# Reshaping a nanobody against GroEL

Our target was the molecular chaperone GroEL from an unclassified Roseovarius, possibly just one domain of it: MSNALNGFFDAWSETDPAGQLILIAKAVAKNARYADPRTDGVEGVEDIAAYVAQFAQMAPGATAEVIASETRDGVTRATVRFAMPGGMEQLGQYFAETDAAGLLTRIVGFKGTGGE

We began with this nanobody: QVQLQESGGGLVQAGGSLRLSCAASGTISSDNIGGWYRQAPGKERELVASITSSGYAVYADSVKGRFTISRDNAKNTVYLQMNSLKPEDTAVYYCAVLELGGEYSGDYFDYWGQGTQVTVSS

In silico complex, binder last:
């Protein structure tokens, strides 16, 4: 059974903007907020989907995969692997909260895995 | 409870145009995404276009510049204007609706229409 966080990152691997929008809309709450090192915050289904579409344009063929996660008290810590077709990989550490319906309400991403 | 009915399909020559309509009956959340799929014989379903209640529209690369999705929220109707049609656009076209804020599931859409045939002759 997939969860909303896995579904969210499936959008980052999707190449068609129409599919990206649907995957985001399924995974996040209406007023969800997303942030990572390149943005201080993007709110709502449309703006998050547009941000993911920008990523797909800048990194064609890239994929994103949750490779490890754990959840405590409604907060998920996840390691996400971003892979380019040429073999370059980067890891990110993401923290996510969900509502009672299982939709993401807040997602915050950090570069790397938290160690220096 | 929610039923979607497609209309506007038919036979058209290449280079021609068709406009599909998808009318929803029943109660649908005002925050939703309408979409159009198509499926040609022997092929997988392909998401063609999606539009939010605010009018934010996105398209598959195969139809950009030729197809326009739009909606009339007062009528609970989503449209697909298809211009410059090609034989490879021949398919059954299905409309679908996803209500925002619902329980997460594996399905892409909450409601589906029965489909309308579009045939483009050369």

The site centred on a target helix spanning Pro17 to Lys26, flanked by Asp16 and Lys30, with a second helix supplying Val45, Glu46 and Ala50. Numbering ran sequentially along each chain, without an antibody scheme.

Nothing here was measured: the structures were computed, and every binding verdict was a prediction from a modelled interface. A script chose the swaps, always in the nanobody, and each variant faced the best design so far, our baseline.

## 1. p.Val58Ala

Let's begin in CDR2, where Val58 rested against the target's Pro17, Ala18 and Leu21. With p.Val58Ala, predicted affinity rose, and this became the baseline. Alanine gave up target Ala18 but kept the other contacts, perhaps letting the loop settle more comfortably against the helix.

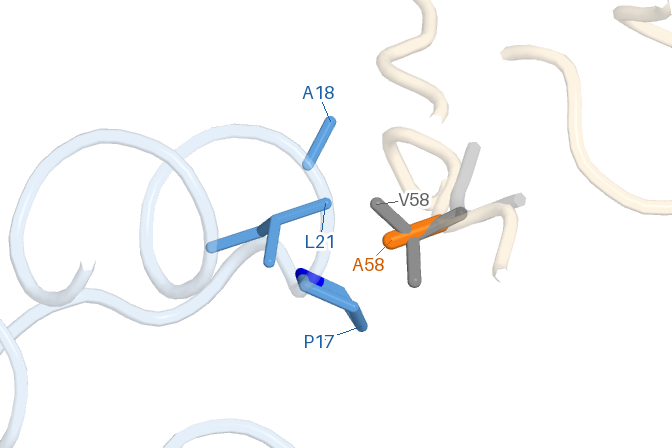
Here is p.Val58Ala beside Pro17, Ala18 and Leu21, with the old side chain gray, the new one orange and the target blue. Throughout, dashed lines are the polar contacts of just the one model drawn; only those that persist from model to model count as bonds in the text.

## 2. p.Ser50Lys, p.Gly101Ser, p.Tyr108Arg

Ser50 in CDR2 hydrogen-bonded to the backbone of target Ala18 and touched Ile22. In CDR3, Gly101 grazed target Lys30 and Leu103, while Tyr108 lay against Ile22 and Leu23.

Predicted binding trailed the baseline badly, and no reliable pose emerged. Long, positive side chains may have suited this hydrophobic patch poorly, though no swap was isolated.

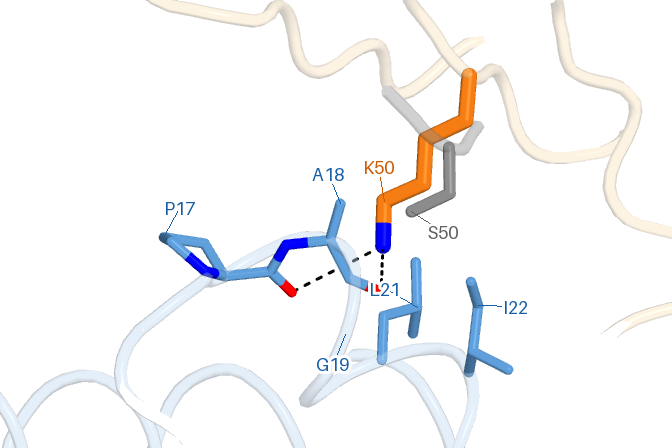
We see p.Ser50Lys near the target's Ala18, Leu21 and Ile22.

## 3. p.Tyr59Phe, p.Leu98Lys, p.Asp107Pro

Tyr59 in CDR2 brushed target Asp16, Pro17 and Ala18. In CDR3, Leu98 leaned on target Ala25 and Lys26, and Asp107's backbone hydrogen-bonded to that lysine.

This variant was a weaker predicted binder. Proline preserved the bond, but Phe59 lost target Asp16, Lys98 only skimmed Lys26, and the binder's Asp31 lost its salt bridge to Lys30. Putting lysine beside lysine plausibly contributed.

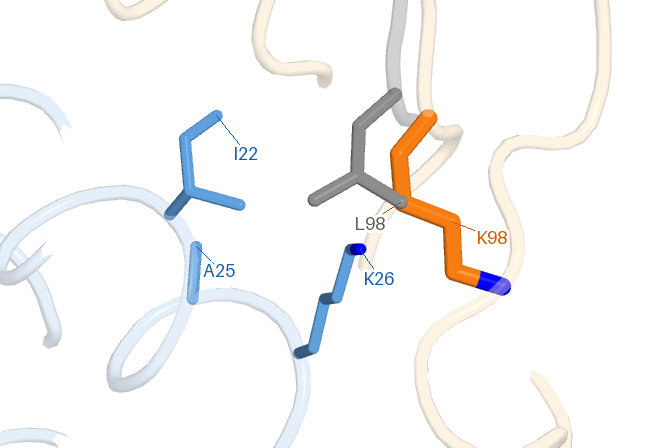
This is p.Leu98Lys with target Ile22, Ala25 and Lys26.

## 4. p.Gly102Arg

Gly102 in CDR3 scarcely reached the target's Ala101 and Leu103. And p.Gly102Arg? It was predicted to bind much like the baseline, which we kept. Arginine made the same glancing contacts, suggesting a position facing mostly solvent.

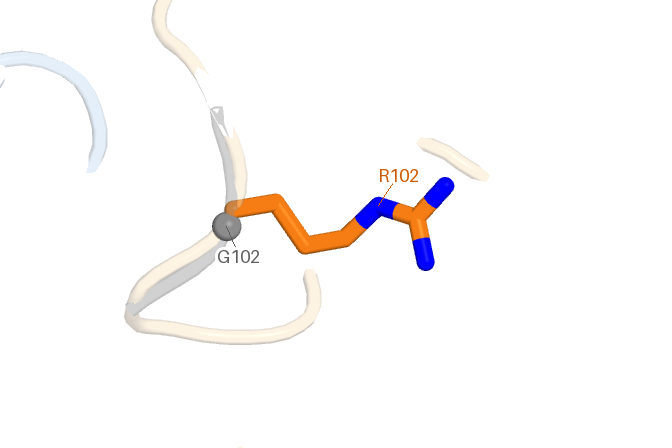
Here p.Gly102Arg appears with no target residue near enough to draw.

## 5. p.Tyr56Leu, p.Gly102Ser, p.Tyr104Leu

Tyr56 in CDR2 lay across target Leu21 and Glu46. Gly102 was peripheral, while nearby Tyr104 met target Asn3, Ala4, Lys26 and Ala27.

When these swaps went in, predicted binding weakened sharply. Leu56 lost target Leu21, Leu104 settled on Ala4 and Leu103, and Ser102 remained marginal. The binder's Ser50 also lost its hydrogen bond. Removing the broad aromatic faces may have loosened the fit, but we couldn't apportion blame.

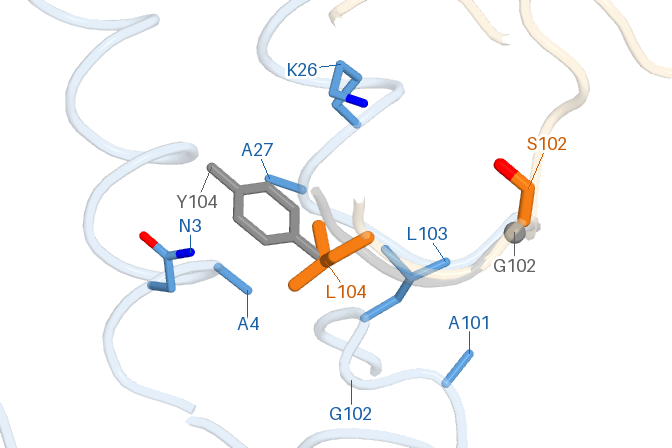
We see p.Tyr104Leu and p.Gly102Ser with target Asn3, Ala4, Lys26 and Leu103.

## 6. p.Ser50Val, p.Ala58Tyr, p.Tyr108Glu

Ser50 held target Ala18 and Ile22, Ala58 touched Pro17 and Leu21, and Tyr108 covered Ile22 and Leu23.

Benchmarked against the baseline, this variant ranked about equally for predicted binding and was set aside. Val50 touched target Ala18 without the hydrogen bond, Tyr58 added Ala18, and Glu108 largely let go. Gains may have offset losses; notice that position 58 could accommodate a ring here.

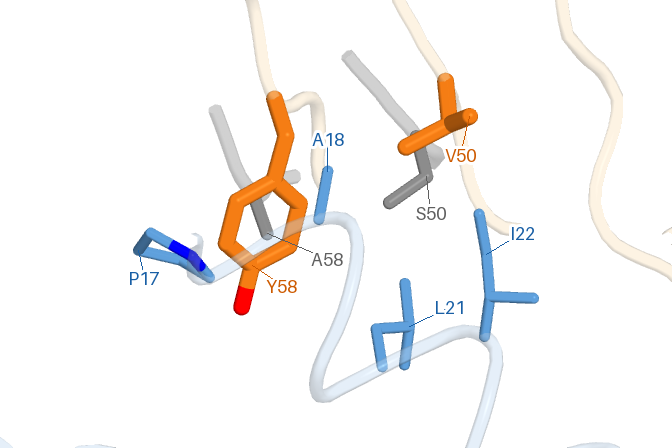
These are p.Ala58Tyr and p.Ser50Val beside target Pro17, Ala18, Leu21 and Ile22.

## 7. p.Tyr56Phe

We returned to Tyr56, on target Leu21 and Glu46. With p.Tyr56Phe, predicted affinity stayed about where it was, and so did the baseline. Phenylalanine kept both partners, so the ring apparently mattered more than its hydroxyl.

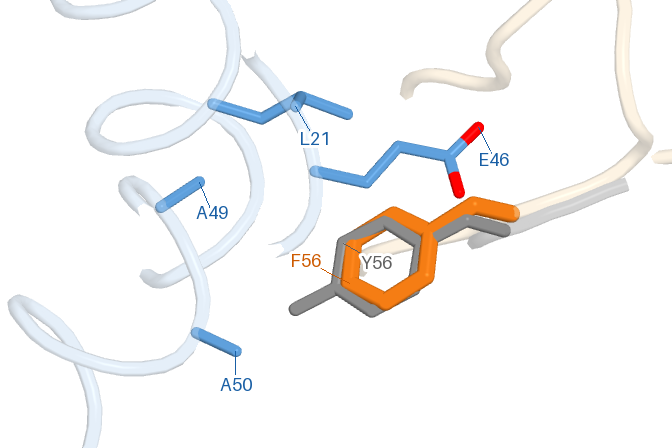
Here is p.Tyr56Phe near target Leu21, Glu46, Ala49 and Ala50.

## 8. p.Tyr56Phe, p.Tyr59Asn

Now that swap was paired with one at Tyr59, which skirted target Asp16, Pro17 and Ala18. Predicted binding fell short of the baseline.

Phe56 held its contacts, but Asn59 lost target Asp16, binder Ala58 left Leu21, and binder Leu98 left Ala25. Since p.Tyr56Phe alone was neutral, asparagine seemed responsible, at least in this setting.

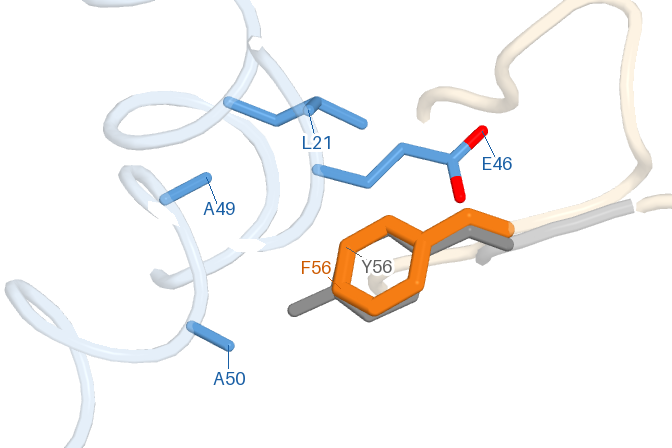
This view shows p.Tyr56Phe with target Leu21 and Glu46.

## 9. p.Thr52Tyr, p.Gly102Arg, p.Tyr104Asn

Thr52 in CDR2 touched target Leu21 and Glu46, hydrogen-bonding to the latter. Gly102 remained at the edge, and Tyr104 spanned target Asn3, Ala4, Lys26 and Ala27.

This variant was a stronger predicted binder and became the baseline. Tyr52 traded target Glu46 for Val45 while keeping Leu21, and binder Tyr56 gained Ala50. Asn104 retained only target Lys26, Arg102 made no lasting contact, and binder Asp31 lost its salt bridge. Hydrophobic packing across the helices may have outweighed the lost polar bonds, although these swaps shared the credit.

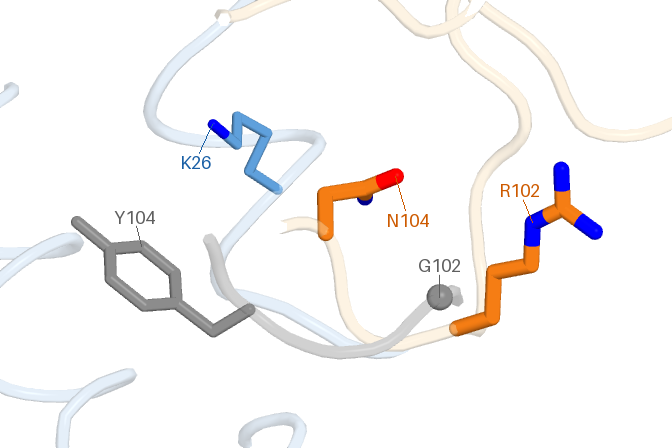
We see p.Tyr104Asn and p.Gly102Arg near target Lys26, with the old binder overlaid on the new pose.

## 10. p.Ile51Leu, p.Leu100Gly

Ile51 in CDR2 just reached target Leu21, and Leu100 in CDR3 rested on Ala25. This pair? It was predicted to bind far more loosely, with no trustworthy pose. Glycine removed a hydrophobic side chain and probably made the loop floppier, while Leu51 might have disturbed CDR2's support.

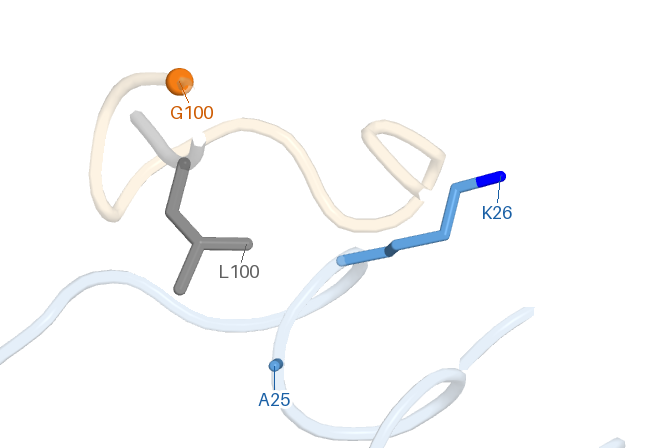
Here is p.Leu100Gly near target Ala25 and Lys26, with the variant superimposed on the earlier design's pose.

## 11. p.Ser50Leu, p.Ser54Lys

Both CDR2 serines made hydrogen bonds: Ser50 to target Ala18's backbone, Ser54 to Glu46. When these swaps were introduced, predicted binding dropped steeply.

The pose was too uncertain to read. Lysine might seem a natural partner for glutamate, but either larger side chain could have crowded a close fit.

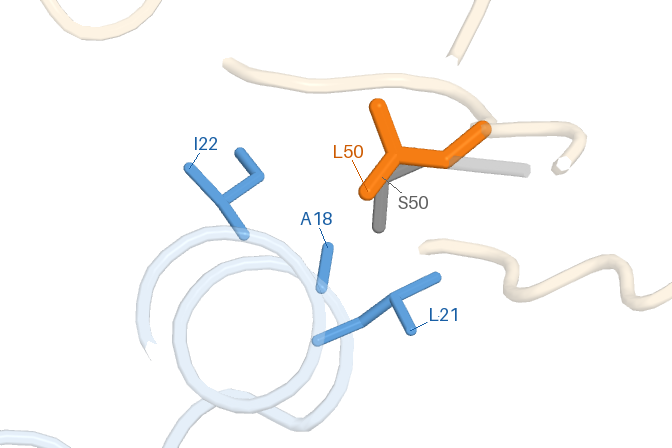
This is p.Ser50Leu beside target Ala18, Leu21 and Ile22.

## 12. p.Ser50Ile, p.Phe109Met

Ser50 nestled against target Ala18 and Ile22, and Phe109 in CDR3 also pressed on Ile22. Against the baseline, this variant ranked far lower for predicted binding.

Ile50 added target Leu21 but gave up the hydrogen bond, while binder Ile33 and Tyr52 both lost Leu21. Met109 held no steady contact. Isoleucine may have displaced its neighbours, with the missing ring compounding the cost.

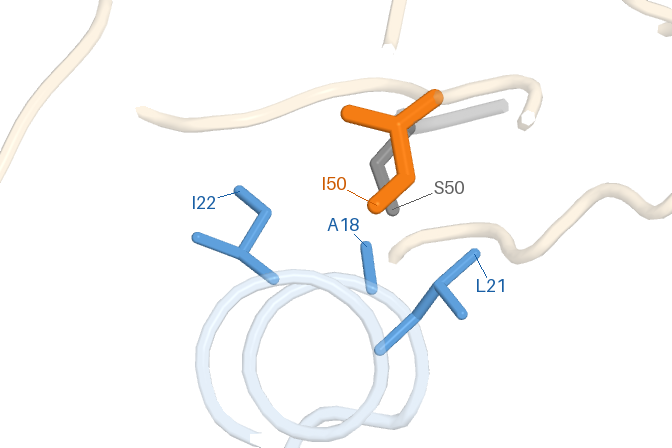
We see p.Ser50Ile among target Ala18, Leu21 and Ile22.

## 13. p.Tyr59Asn, p.Arg102His

Tyr59 still brushed target Asp16, Pro17 and Ala18, and Arg102 had no consistent partner. With these swaps, predicted affinity rose, giving us a new baseline.

Asn59 kept those light contacts, and His102 grazed target Ala101 and Leu103. The binder's framework Asp61 gained a backbone hydrogen bond to target Asp16, despite bringing like charges together. That bond may have helped, but the contacts explained little. Remember, p.Tyr59Asn had accompanied a decline earlier, so context seemed to matter.

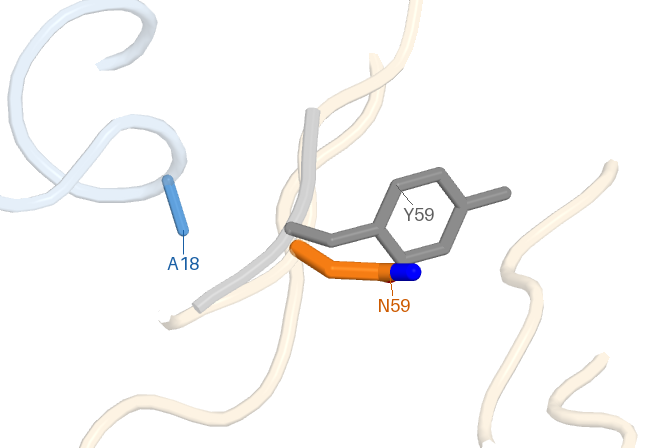
Here is p.Tyr59Asn next to target Ala18.

## 14. p.Tyr52Thr, p.Asn59Tyr

These swaps restored starting residues where Tyr52 sat on target Val45 and Asn59 skimmed Asp16, Pro17 and Ala18. Predicted binding lagged far behind the baseline.

Thr52 recovered target Leu21 and the Glu46 hydrogen bond but abandoned Val45, and Tyr59 lost Asp16. Binder Asp31 regained its salt bridge, while framework Leu47 left target Ile22 and Gly106 lost its bond to Lys26. The restored interactions apparently couldn't compensate.

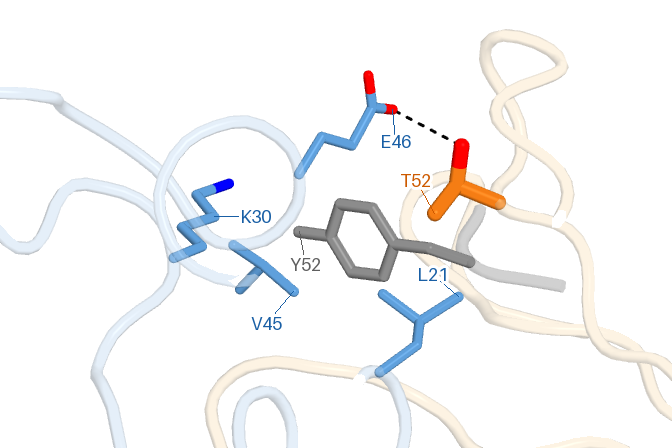
This is p.Tyr52Thr with target Leu21, Lys30, Val45 and Glu46.

## 15. p.Tyr52Thr, p.Tyr56Arg, p.His102Asp

Tyr52 touched target Val45, Tyr56 covered Leu21, Glu46 and Ala50, and His102 lightly met Ala101 and Leu103. This variant was a much weaker predicted binder.

Thr52 again bonded to target Glu46, Arg56 bonded to that residue's backbone and formed a salt bridge with target Asp47, and Asp102 drifted free. Losing both rings' hydrophobic packing probably outweighed the polar gains.

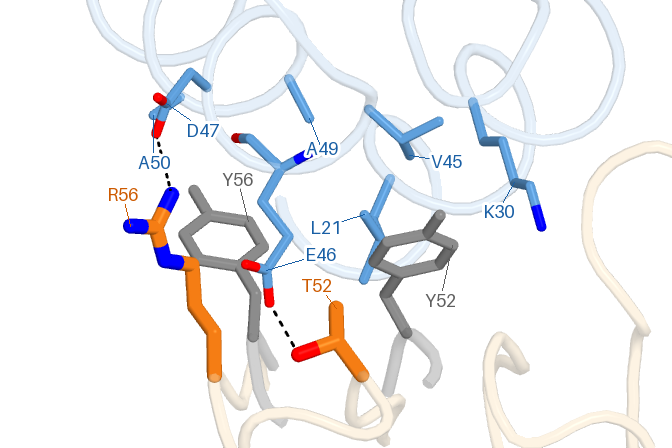
We see p.Tyr56Arg and p.Tyr52Thr near target Leu21, Val45, Glu46 and Asp47.

## 16. p.Tyr56Arg

What about changing only Tyr56, with its hold on target Leu21, Glu46 and Ala50? The variant was predicted to bind more loosely, and the baseline stood.

Arginine again reached target Glu46's backbone and Asp47, but gave up Leu21 and Ala50, while binder Tyr52 slipped off Val45. An exposed salt bridge was likely a poor exchange for aromatic packing. The milder decline suggested that the previous variant's other swaps had added to the damage.

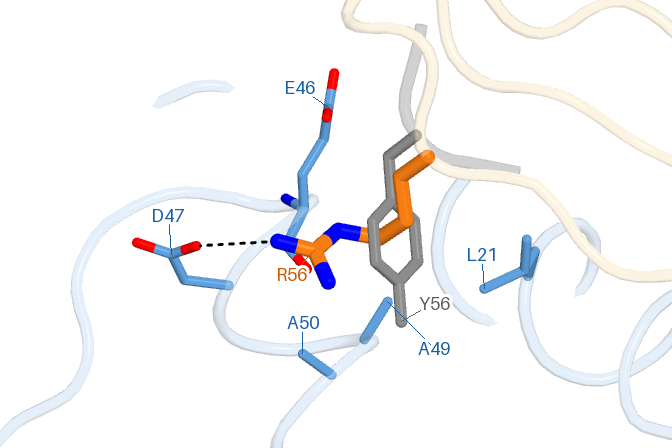
Here is p.Tyr56Arg with target Leu21, Glu46, Asp47 and Ala50.

## What this target wanted

Variant 13 was our best design, carrying p.Thr52Tyr, p.Val58Ala, p.Tyr59Asn, p.Gly102His and p.Tyr104Asn. It had a confidently modelled interface and far better predicted binding than the start.

Its sequence was: QVQLQESGGGLVQAGGSLRLSCAASGTISSDNIGGWYRQAPGKERELVASIYSSGYAANADSVKGRFTISRDNAKNTVYLQMNSLKPEDTAVYYCAVLELGHENSGDYFDYWGQGTQVTVSS

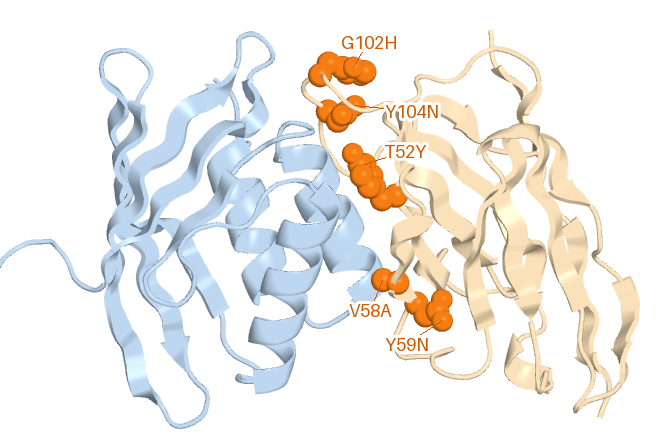
This is the whole final complex, with the target pale blue, the binder pale orange and the changed side chains as orange spheres.

So what should you take away? The predictions favored hydrophobic cover for the target's Pro17, Ala18, Leu21, Ile22 and Ala25, supplied by the binder's Ile33, Leu47, Ala58, Leu100 and Phe109. They favored a ring at binder position 56 and, less directly, tyrosine at 52, reaching target Ala50 and Val45 respectively.

Small polar residues suited binder positions 50 and 54, bonding to target Ala18's backbone and Glu46. Valine was tolerated at 50, but every variant with something larger there fared much worse, always alongside other swaps. Binder Leu98, Asn104 and Gly106's backbone held target Lys26, while preferences at binder positions 59 and 102 remained uncertain.

Above all, the predictions argued against crowding position 50, or sacrificing hydrophobic packing for an extra charge pair.